# Mutating a minibinder against a DUF4256 domain-containing protein

The target was a bacterial DUF4256 domain-containing protein.

Target sequence: MARGIKGKSLREVTRNGVPSVIGGKKELSPRHKEKLLAALKARFEENMNRHEGIKWSHALAKLEANPKKLWSLNEMERTGGEPDVIEFEKKTGKYIFVDCSEESPSGRRSLSYDRDGEENARDHGFGPRGNAVDMAKAMGIAILTEKRYRELQKLGSFDRGTWSWIRTSRKRRSFGCALSGVCIKGNCEVFVAGGSEPTLGRAFRGLLKV

Starting binder sequence: SKEERARRLAPLFKETYEEYKEKGKSDEELEDIVKNGIDLVMAVMKSSDYEKAKEMVEEIFFG

Co-folded model of the target and the binder:
Amino acid sequence: MARGIKGKSLREVTRNGVPSVIGGKKELSPRHKEKLLAALKARFEENMNRHEGIKWSHALAKLEANPKKLWSLNEMERTGGEPDVIEFEKKTGKYIFVDCSEESPSGRRSLSYDRDGEENARDHGFGPRGNAVDMAKAMGIAILTEKRYRELQKLGSFDRGTWSWIRTSRKRRSFGCALSGVCIKGNCEVFVAGGSEPTLGRAFRGLLKV
Amino acid sequence: SKEERARRLAPLFKETYEEYKEKGKSDEELEDIVKNGIDLVMAVMKSSDYEKAKEMVEEIFFG
Repeated sequence: MARGIKGKSLREVTRNGVPSVIGGKKELSPRHKEKLLAALKARFEENMNRHEGIKWSHALAKLEANPKKLWSLNEMERTGGEPDVIEFEKKTGKYIFVDCSEESPSGRRSLSYDRDGEENARDHGFGPRGNAVDMAKAMGIAILTEKRYRELQKLGSFDRGTWSWIRTSRKRRSFGCALSGVCIKGNCEVFVAGGSEPTLGRAFRGLLKV
Repeated sequence: SKEERARRLAPLFKETYEEYKEKGKSDEELEDIVKNGIDLVMAVMKSSDYEKAKEMVEEIFFG
């Protein structure tokens, strides 16, 4: 959407959620927490196919007990990821939240894959806004693995007109390559491409355990 | 080959383009899908030749 020519970005206009670092801590103000929890609840109730074996009240209790994780979810929300809970992991007692926006998160685009990719992109005249690995770390989340991306694609059709960086091994990165994912009508494709080029349609989807 | 992979992947965005067009999405939204296809071709081919990628995508999308 944003042609980028006179700069108007598309859906990169802030998706909401004011960043909240209170007293140097990664913790939401009561107002931001209330707004986030309301959005998460509404999304939960609108997408019940994602929540097999999960009750909102139980997930909410875990969120209330984990303010730093709630901060991370707010970072996912405000960058356009629309996170939602897709699994309860019995062995750890944790709830798995994944970015479930229909298209790749609009506030996380124009990124190289990692620092090496970012440096290479700048050396070749591109202007990346940063890189996915560092941004995910700053948000306190993990970039989806291929396995998790394919699991997400069983819950809906995601990345039908945009695309997402996929967690890429050090070995594959040593060849200058990184994984990307896209899907059309349930046909998921994960493929290898260069790890450097920032594009207006490619972001990353994250995973958070609470 | 990289070109064969690009020609296999770019048509995936064409289907979304046609669906969005039928749903009455804005011209700007449609243009973004085309550009995402061009960017995908460039990334898969590891090429900076925007005009060549644009020609391939337009051929695939519009014939």

All structures and binding outcomes here are predictions from modeled interfaces, and none was measured.

## 1. F13V

When F13V was modeled, the complex with the target was destabilized. Phe13, on the binder's first helix, had rested against the target's Gly161, Thr162 and Val182. With valine there, the binder could not be placed reliably, which suggested that the short side chain failed to span the gap between the target's loop and strand. Phe13 was kept.

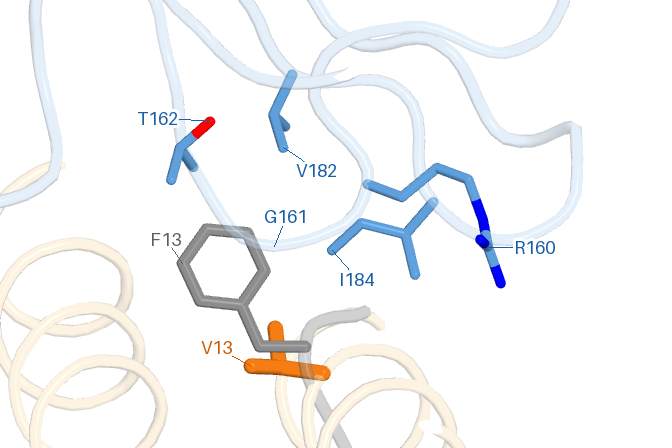
F13V near target Arg160, Gly161, Thr162, Val182 and Ile184, with the old side chain in gray, the new one in orange and target residues in blue. In every panel, a dashed line is a polar contact in that particular model; the text follows the consensus of the predictions, so the two can differ.

## 2. A43V

Engineered into the starting design, A43V tightened predicted binding. Ala43, on the binder's second helix, had touched the target's Trp163. Valine kept that contact and also reached target Glu197 as the binder settled into a different position. The larger side chain probably covered more of the surface around the tryptophan. This variant became the current lead.

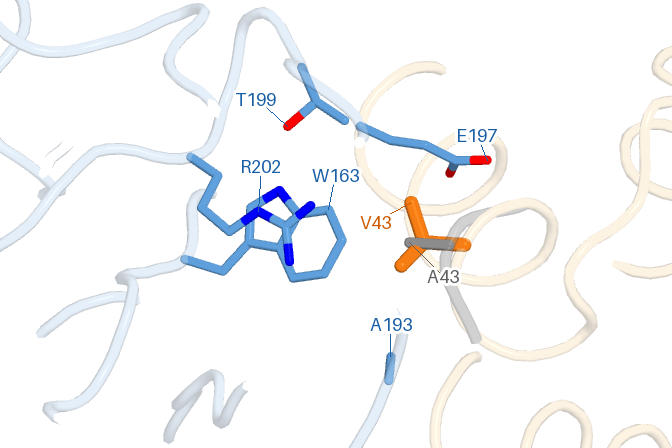
A43V near target Trp163, Ala193, Glu197 and Thr199.

## 3. I33V

The I33V mutation compromised predicted affinity. Neither side chain at this second-helix position touched the target consistently, but the binder's Phe13 lost its contact with target Thr162. The cost may therefore have been indirect, through altered packing within the binder. The mutation was dropped.

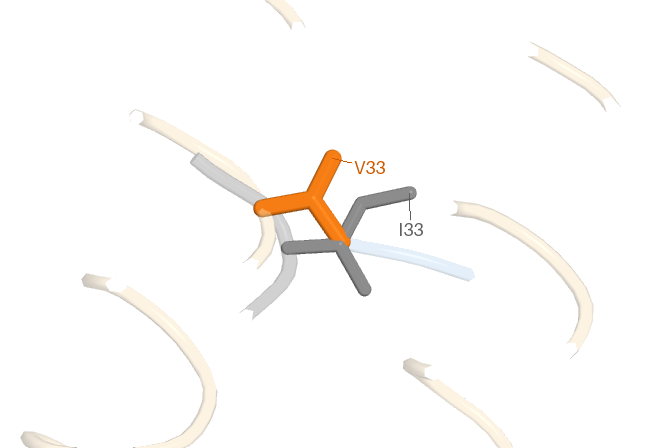
I33V, with no target residue close enough to be drawn.

## 4. F13A

Modeling F13A destabilized the complex severely. In the current lead, the binder's Phe13 lay against target Arg160, Gly161, Thr162 and Val182, whereas the alanine variant had no dependable binding arrangement. Alanine removed more bulk than valine had and fared worse, consistent with a need for a large hydrophobic side chain. Phe13 stayed.

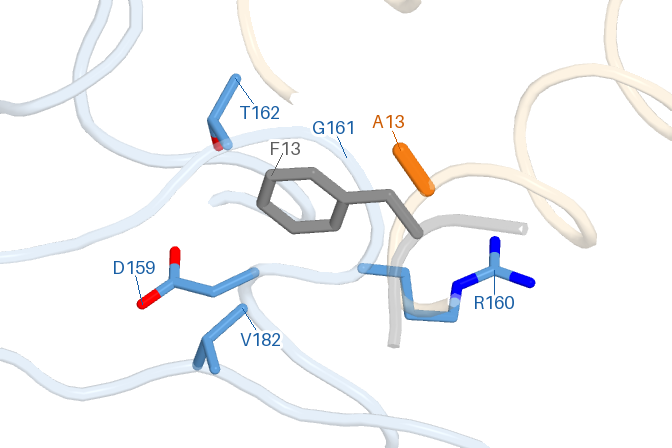
F13A near target Arg160, Gly161, Thr162 and Val182.

## 5. L12E

Introduced into the current lead, L12E loosened predicted binding. Leu12, on the binder's first helix, had contacted target Val182, Ile184 and Glu189. Glutamate formed a salt bridge with target Arg160, hydrogen-bonded to the backbone of Lys185 and touched Cys183, Ile184 and Lys185, while the binder's Leu9 also reached Ile184. These gains apparently did not repay the cost of giving up Val182 and placing a charge beside a hydrophobic patch. The mutation was not kept.

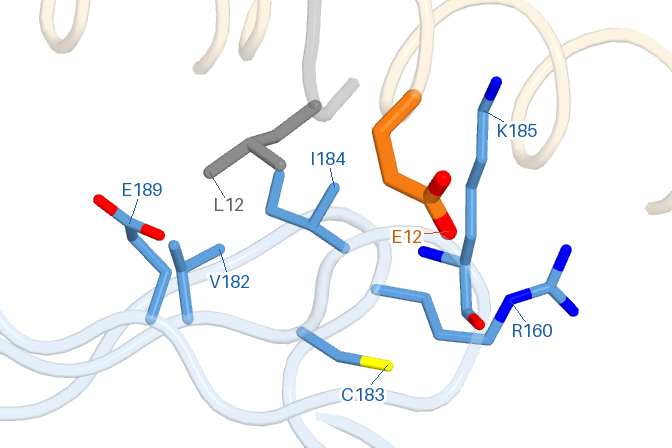
L12E near target Arg160, Val182, Ile184 and Lys185.

## 6. E19Y

The E19Y mutation sharply reduced predicted affinity. Glu19, on the binder's first helix, had formed a salt bridge with target Arg160. Tyrosine still lay against the arginine but offered no opposite charge. The binder also moved, and its Phe13 slipped off target Thr162, suggesting that the charge pair helped hold the helix in place. Glu19 was retained.

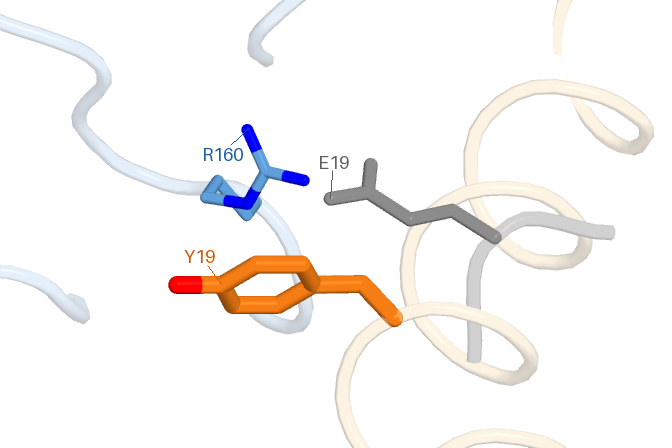
E19Y beside target Arg160.

## 7. L12V

With L12V modeled, the complex was stabilized. Valine preserved the binder's contacts with target Val182 and Ile184 and gave up the one with Glu189. Unlike glutamate, it kept the position nonpolar, and its compact shape may have fitted the strand more comfortably than leucine. The variant became the current lead.

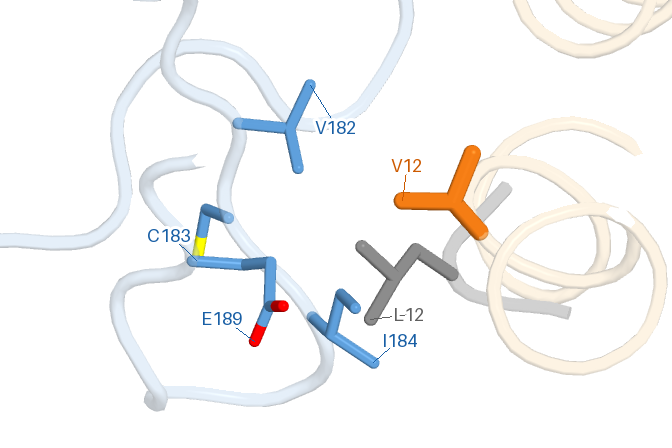
L12V near target Val182, Ile184 and Glu189.

## 8. E15D+Y20E+D39Q

Built into the current lead, E15D+Y20E+D39Q weakened predicted binding. On the binder's first helix, Glu15 had only grazed target Arg160 and Lys185, whereas Asp15 formed a salt bridge with Lys185. Tyr20 had brushed target Glu103, and Glu20 made no lasting contact. On the second helix, Gln39 kept aspartate's contact with target Thr199 and added Leu200, including a hydrogen bond to its backbone.

An acid at position 20, near an acidic target loop, may have outweighed these gains, but no mutation was isolated. All were discarded.

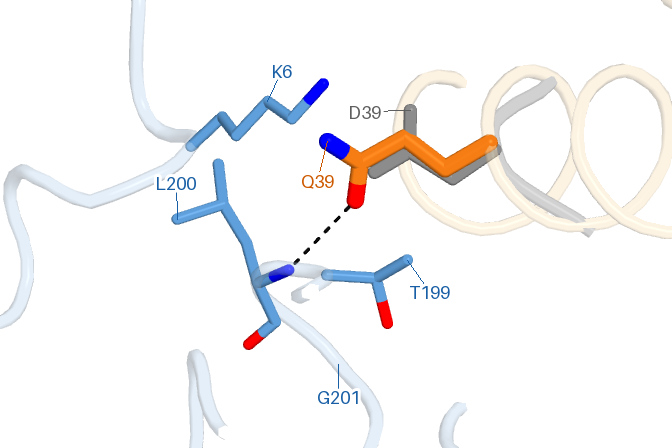
D39Q near target Thr199, Leu200 and Gly201.

## 9. R5T+E19M+L40I

The R5T+E19M+L40I combination compromised predicted affinity. The binder's Arg5, early in the first helix, had hydrogen-bonded to the backbone of target Val192, while threonine had no stable contact. Met19 only skimmed target Arg160, losing the salt bridge. On the second helix, Ile40 kept leucine's contact with target Trp163 but lost Phe191. Each mutation removed an interaction, so the blame could not be apportioned. None was kept.

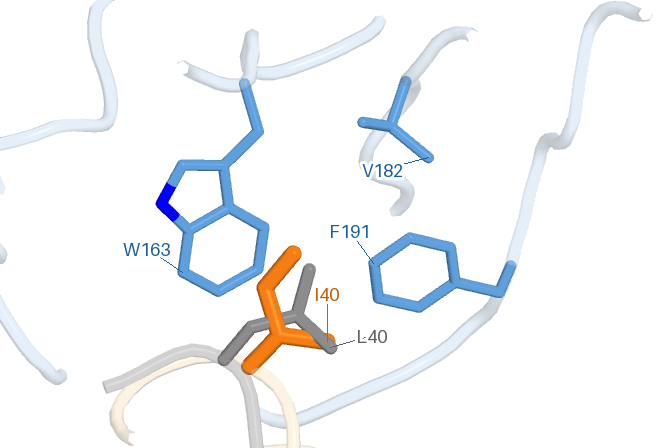
L40I near target Trp163, Val182 and Phe191.

## 10. D32A+I33V+N36T

When D32A+I33V+N36T was modeled, the complex was stabilized. All three positions lay on the binder's second helix. Asp32 had made no consistent contact, whereas alanine met target Leu200. Val33 rested against target Gly161, which isoleucine had only grazed. Thr36 preserved asparagine's hydrogen bond to the Gly161 backbone and also nestled against target Gly161, Thr162 and Trp163.

The binder repositioned. Its Leu9 traded target Glu189 and Phe191 for Ile184, its Val12 reached Lys185, its Tyr20 hydrogen-bonded to Glu102, and its Arg5 let go of Val192. Smaller side chains plausibly allowed a closer fit against the target's loops. No single mutation could be credited, and I33V alone had been unfavorable in an earlier lead. All three were carried into the current lead.

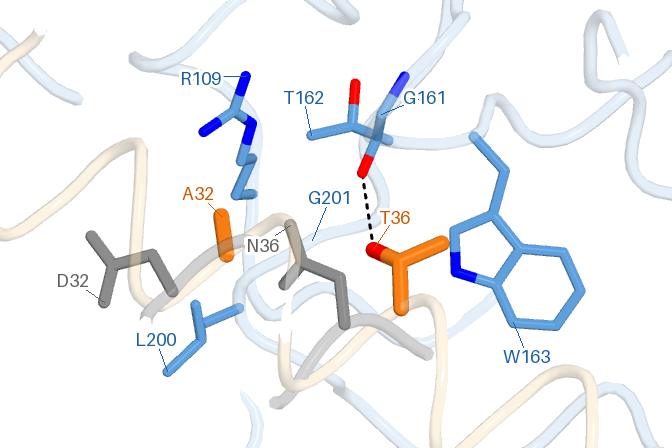
N36T and D32A near target Gly161, Thr162, Trp163 and Leu200.

## 11. K23R

Engineered into the current lead, K23R left predicted binding about the same. Lys23, on the binder's first helix, had no persistent target contact. Arginine formed a salt bridge with target Glu102 but also approached target Arg160, so attraction and repulsion may have canceled. Lys23 stayed.

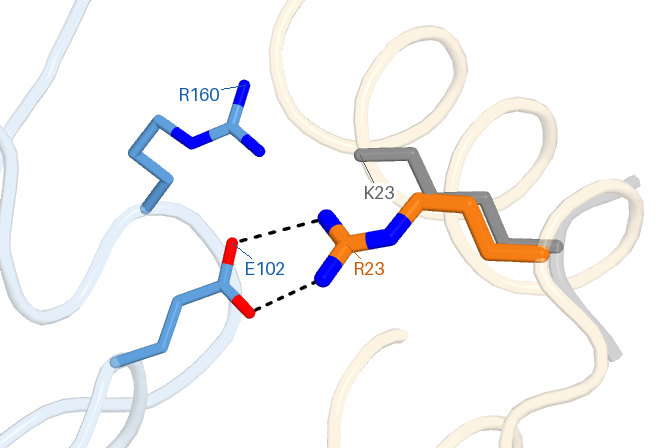
K23R near target Glu102 and Arg160.

## 12. L40P

The L40P mutation greatly lowered predicted affinity. The binder's Leu40 had contacted target Trp163, Val182 and Phe191, and proline kept only Trp163. The binder moved, its Lys35 leaving target Thr199 and Leu200 and its Asp39 leaving Trp163. New contacts from binder Glu29 to target Glu103, and from binder Thr36 to the target's Gly201 backbone, did not compensate. Proline probably both reduced hydrophobic coverage and strained the helix, since it cannot donate a backbone hydrogen bond. Leu40 was kept.

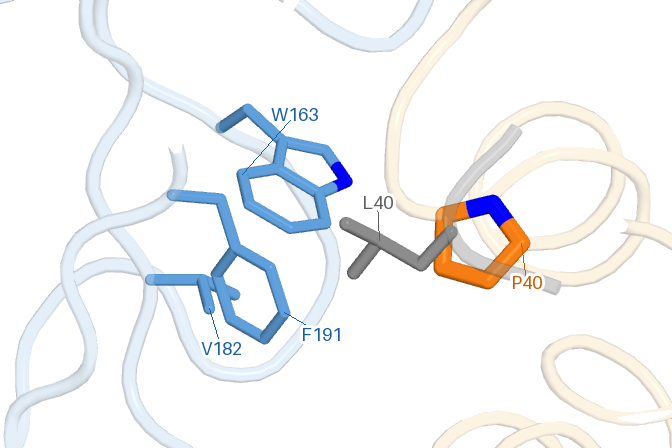
L40P near target Trp163, Val182 and Phe191.

## 13. T36Q

Modeling T36Q strongly destabilized the complex. The binder's Thr36 had fitted against target Gly161, Thr162 and Trp163 and hydrogen-bonded to the Gly161 backbone. With glutamine, no credible arrangement emerged. Both asparagine and threonine had made that bond, so glutamine was probably too long for the space. Thr36 remained.

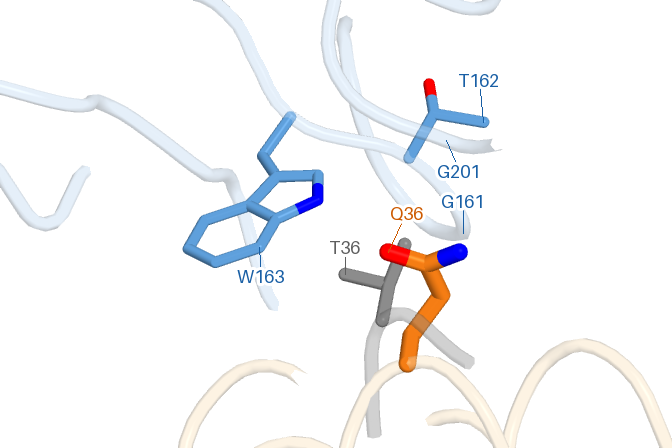
T36Q near target Gly161, Thr162, Trp163 and Gly201.

## 14. V43Q

Placed in the current lead, V43Q roughly preserved predicted binding. The binder's Val43 by then rested on target Phe191. Glutamine touched both Phe191 and Trp163, while the binder's Phe13 lost target Val182. Position 43 thus seemed to accept a polar side chain large enough to reach the aromatic rings. Val43 was retained.

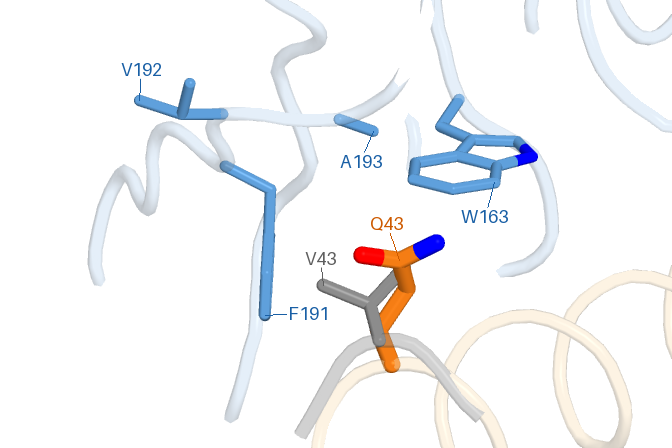
V43Q near target Trp163, Phe191 and Ala193.

## 15. E31A

The E31A mutation had little effect on predicted affinity. Glu31, on the binder's second helix, had made only glancing contact with target Leu200, and alanine made no steady contact at all. The position appeared peripheral, and the current lead was unchanged.

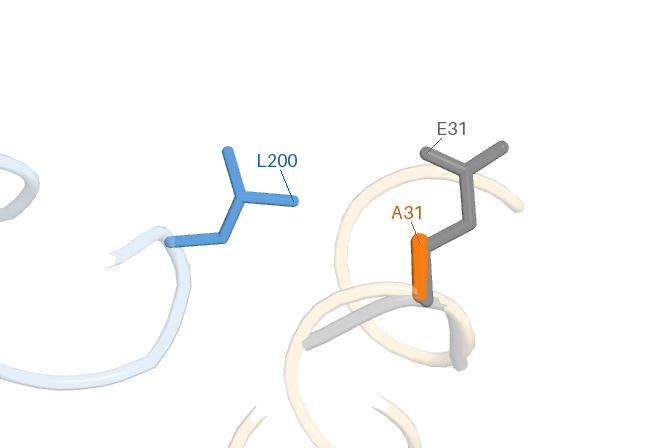
E31A beside target Leu200.

## 16. Y20R+T36D+V43A

When Y20R+T36D+V43A was modeled, the complex was severely destabilized. The binder's Tyr20 had lain against target Glu102 and Glu103 and hydrogen-bonded to both, its Thr36 had engaged the Gly161 loop, and its Val43 had touched Phe191. The variant could not be positioned with confidence, so its contacts offered no explanation. Burying aspartate against the loop was a plausible cost, as was reversing the earlier gain at position 43. The set was rejected.

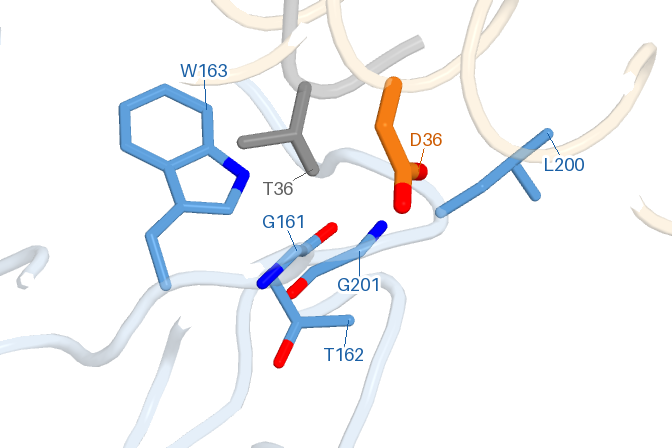
T36D near target Gly161, Thr162, Trp163 and Leu200.

## 17. E19W+Y20N+E31I

Added to the current lead, E19W+Y20N+E31I greatly loosened predicted binding, and the model gave no trustworthy placement. The mutations replaced the binder's salt-bridge partner for target Arg160, the tyrosine that engaged target Glu102 and Glu103, and the glutamate that skimmed target Leu200. Given the earlier E19Y and E31A results, the first-helix changes were the likelier causes, though this was not tested separately. None was carried forward.

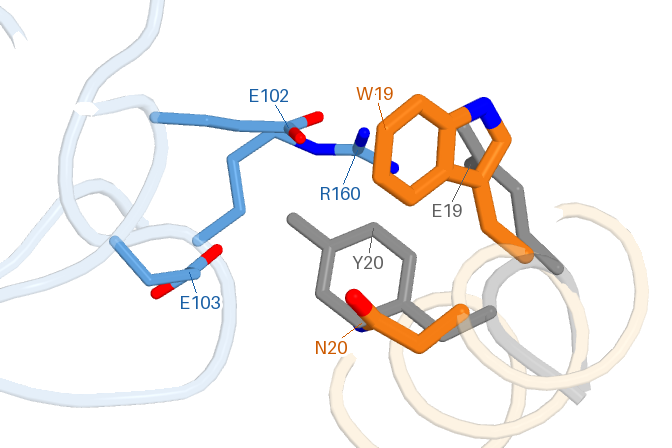
Y20N and E19W near target Glu102, Glu103 and Arg160, with the variant laid onto the earlier design's pose.

## 18. Y20M+A32S+D39W

The Y20M+A32S+D39W combination compromised predicted affinity. The binder's Met20 still touched target Glu103 but lost Glu102 and tyrosine's hydrogen bonds. Ser32 kept alanine's contact with target Leu200 and added hydrogen bonds to its backbone and to target Arg109. Trp39 kept contact with target Trp163 and Thr199 and reached Glu197, but lost aspartate's hydrogen bond to Thr199.

The binder's Thr16 gained target Gly161, while its Lys25 lost a salt bridge with Glu102 and its Lys35 lost a hydrogen bond to Thr199. The polar losses probably outweighed the gains, and the set was discarded.

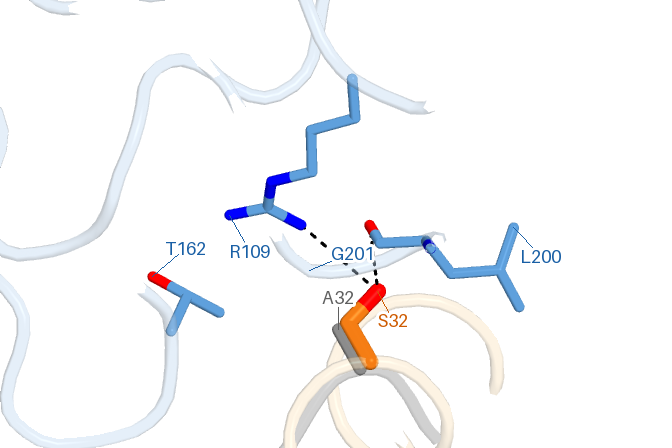
A32S near target Arg109, Thr162, Leu200 and Gly201.

## The final design

The best design came from trial 10 and carried L12V+D32A+I33V+N36T+A43V. It was predicted to bind far better than the starting design, with a confidently modeled interface.

Final binder sequence: SKEERARRLAPVFKETYEEYKEKGKSDEELEAVVKTGIDLVMVVMKSSDYEKAKEMVEEIFFG

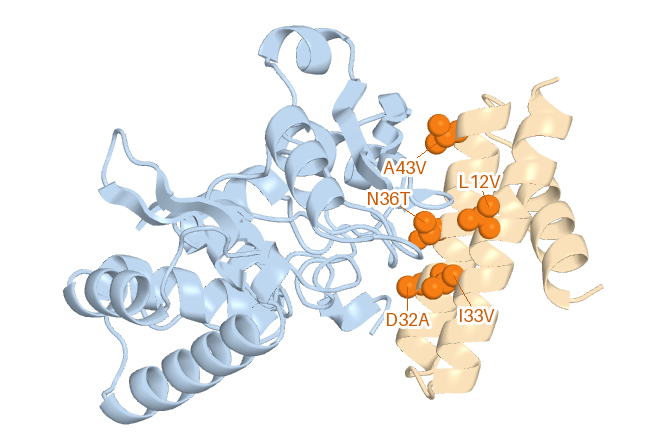
The final complex, with the target in pale blue, the binder in pale orange and side chains that differ from the start as orange spheres.

## What the predictions favored

The predictions favored hydrophobic coverage of the target's Trp163, Val182, Ile184 and Phe191. On the binder, this meant a large ring at position 13, a compact valine at 12 and leucine at 40. At 43, valine improved on alanine and glutamine was tolerated. Short side chains suited the target's Gly161 loop and Leu200, with Ala32, Val33 and the hydrogen-bonding Thr36 favored as a group.

Polar contacts surrounded this core. Binder Glu19 paired with target Arg160, binder Tyr20 and Lys25 engaged the target's Glu102–Glu103 loop, and binder Lys35 and Asp39 hydrogen-bonded to target Thr199. Every variant replacing Tyr20 fared worse, although each also carried other mutations.

The predictions argued against shrinking binder position 13, placing an acid at 12, removing the acid at 19, lengthening 36 to glutamine or putting proline at 40. Added salt bridges, as at positions 12 and 23, were not enough by themselves to improve predicted binding.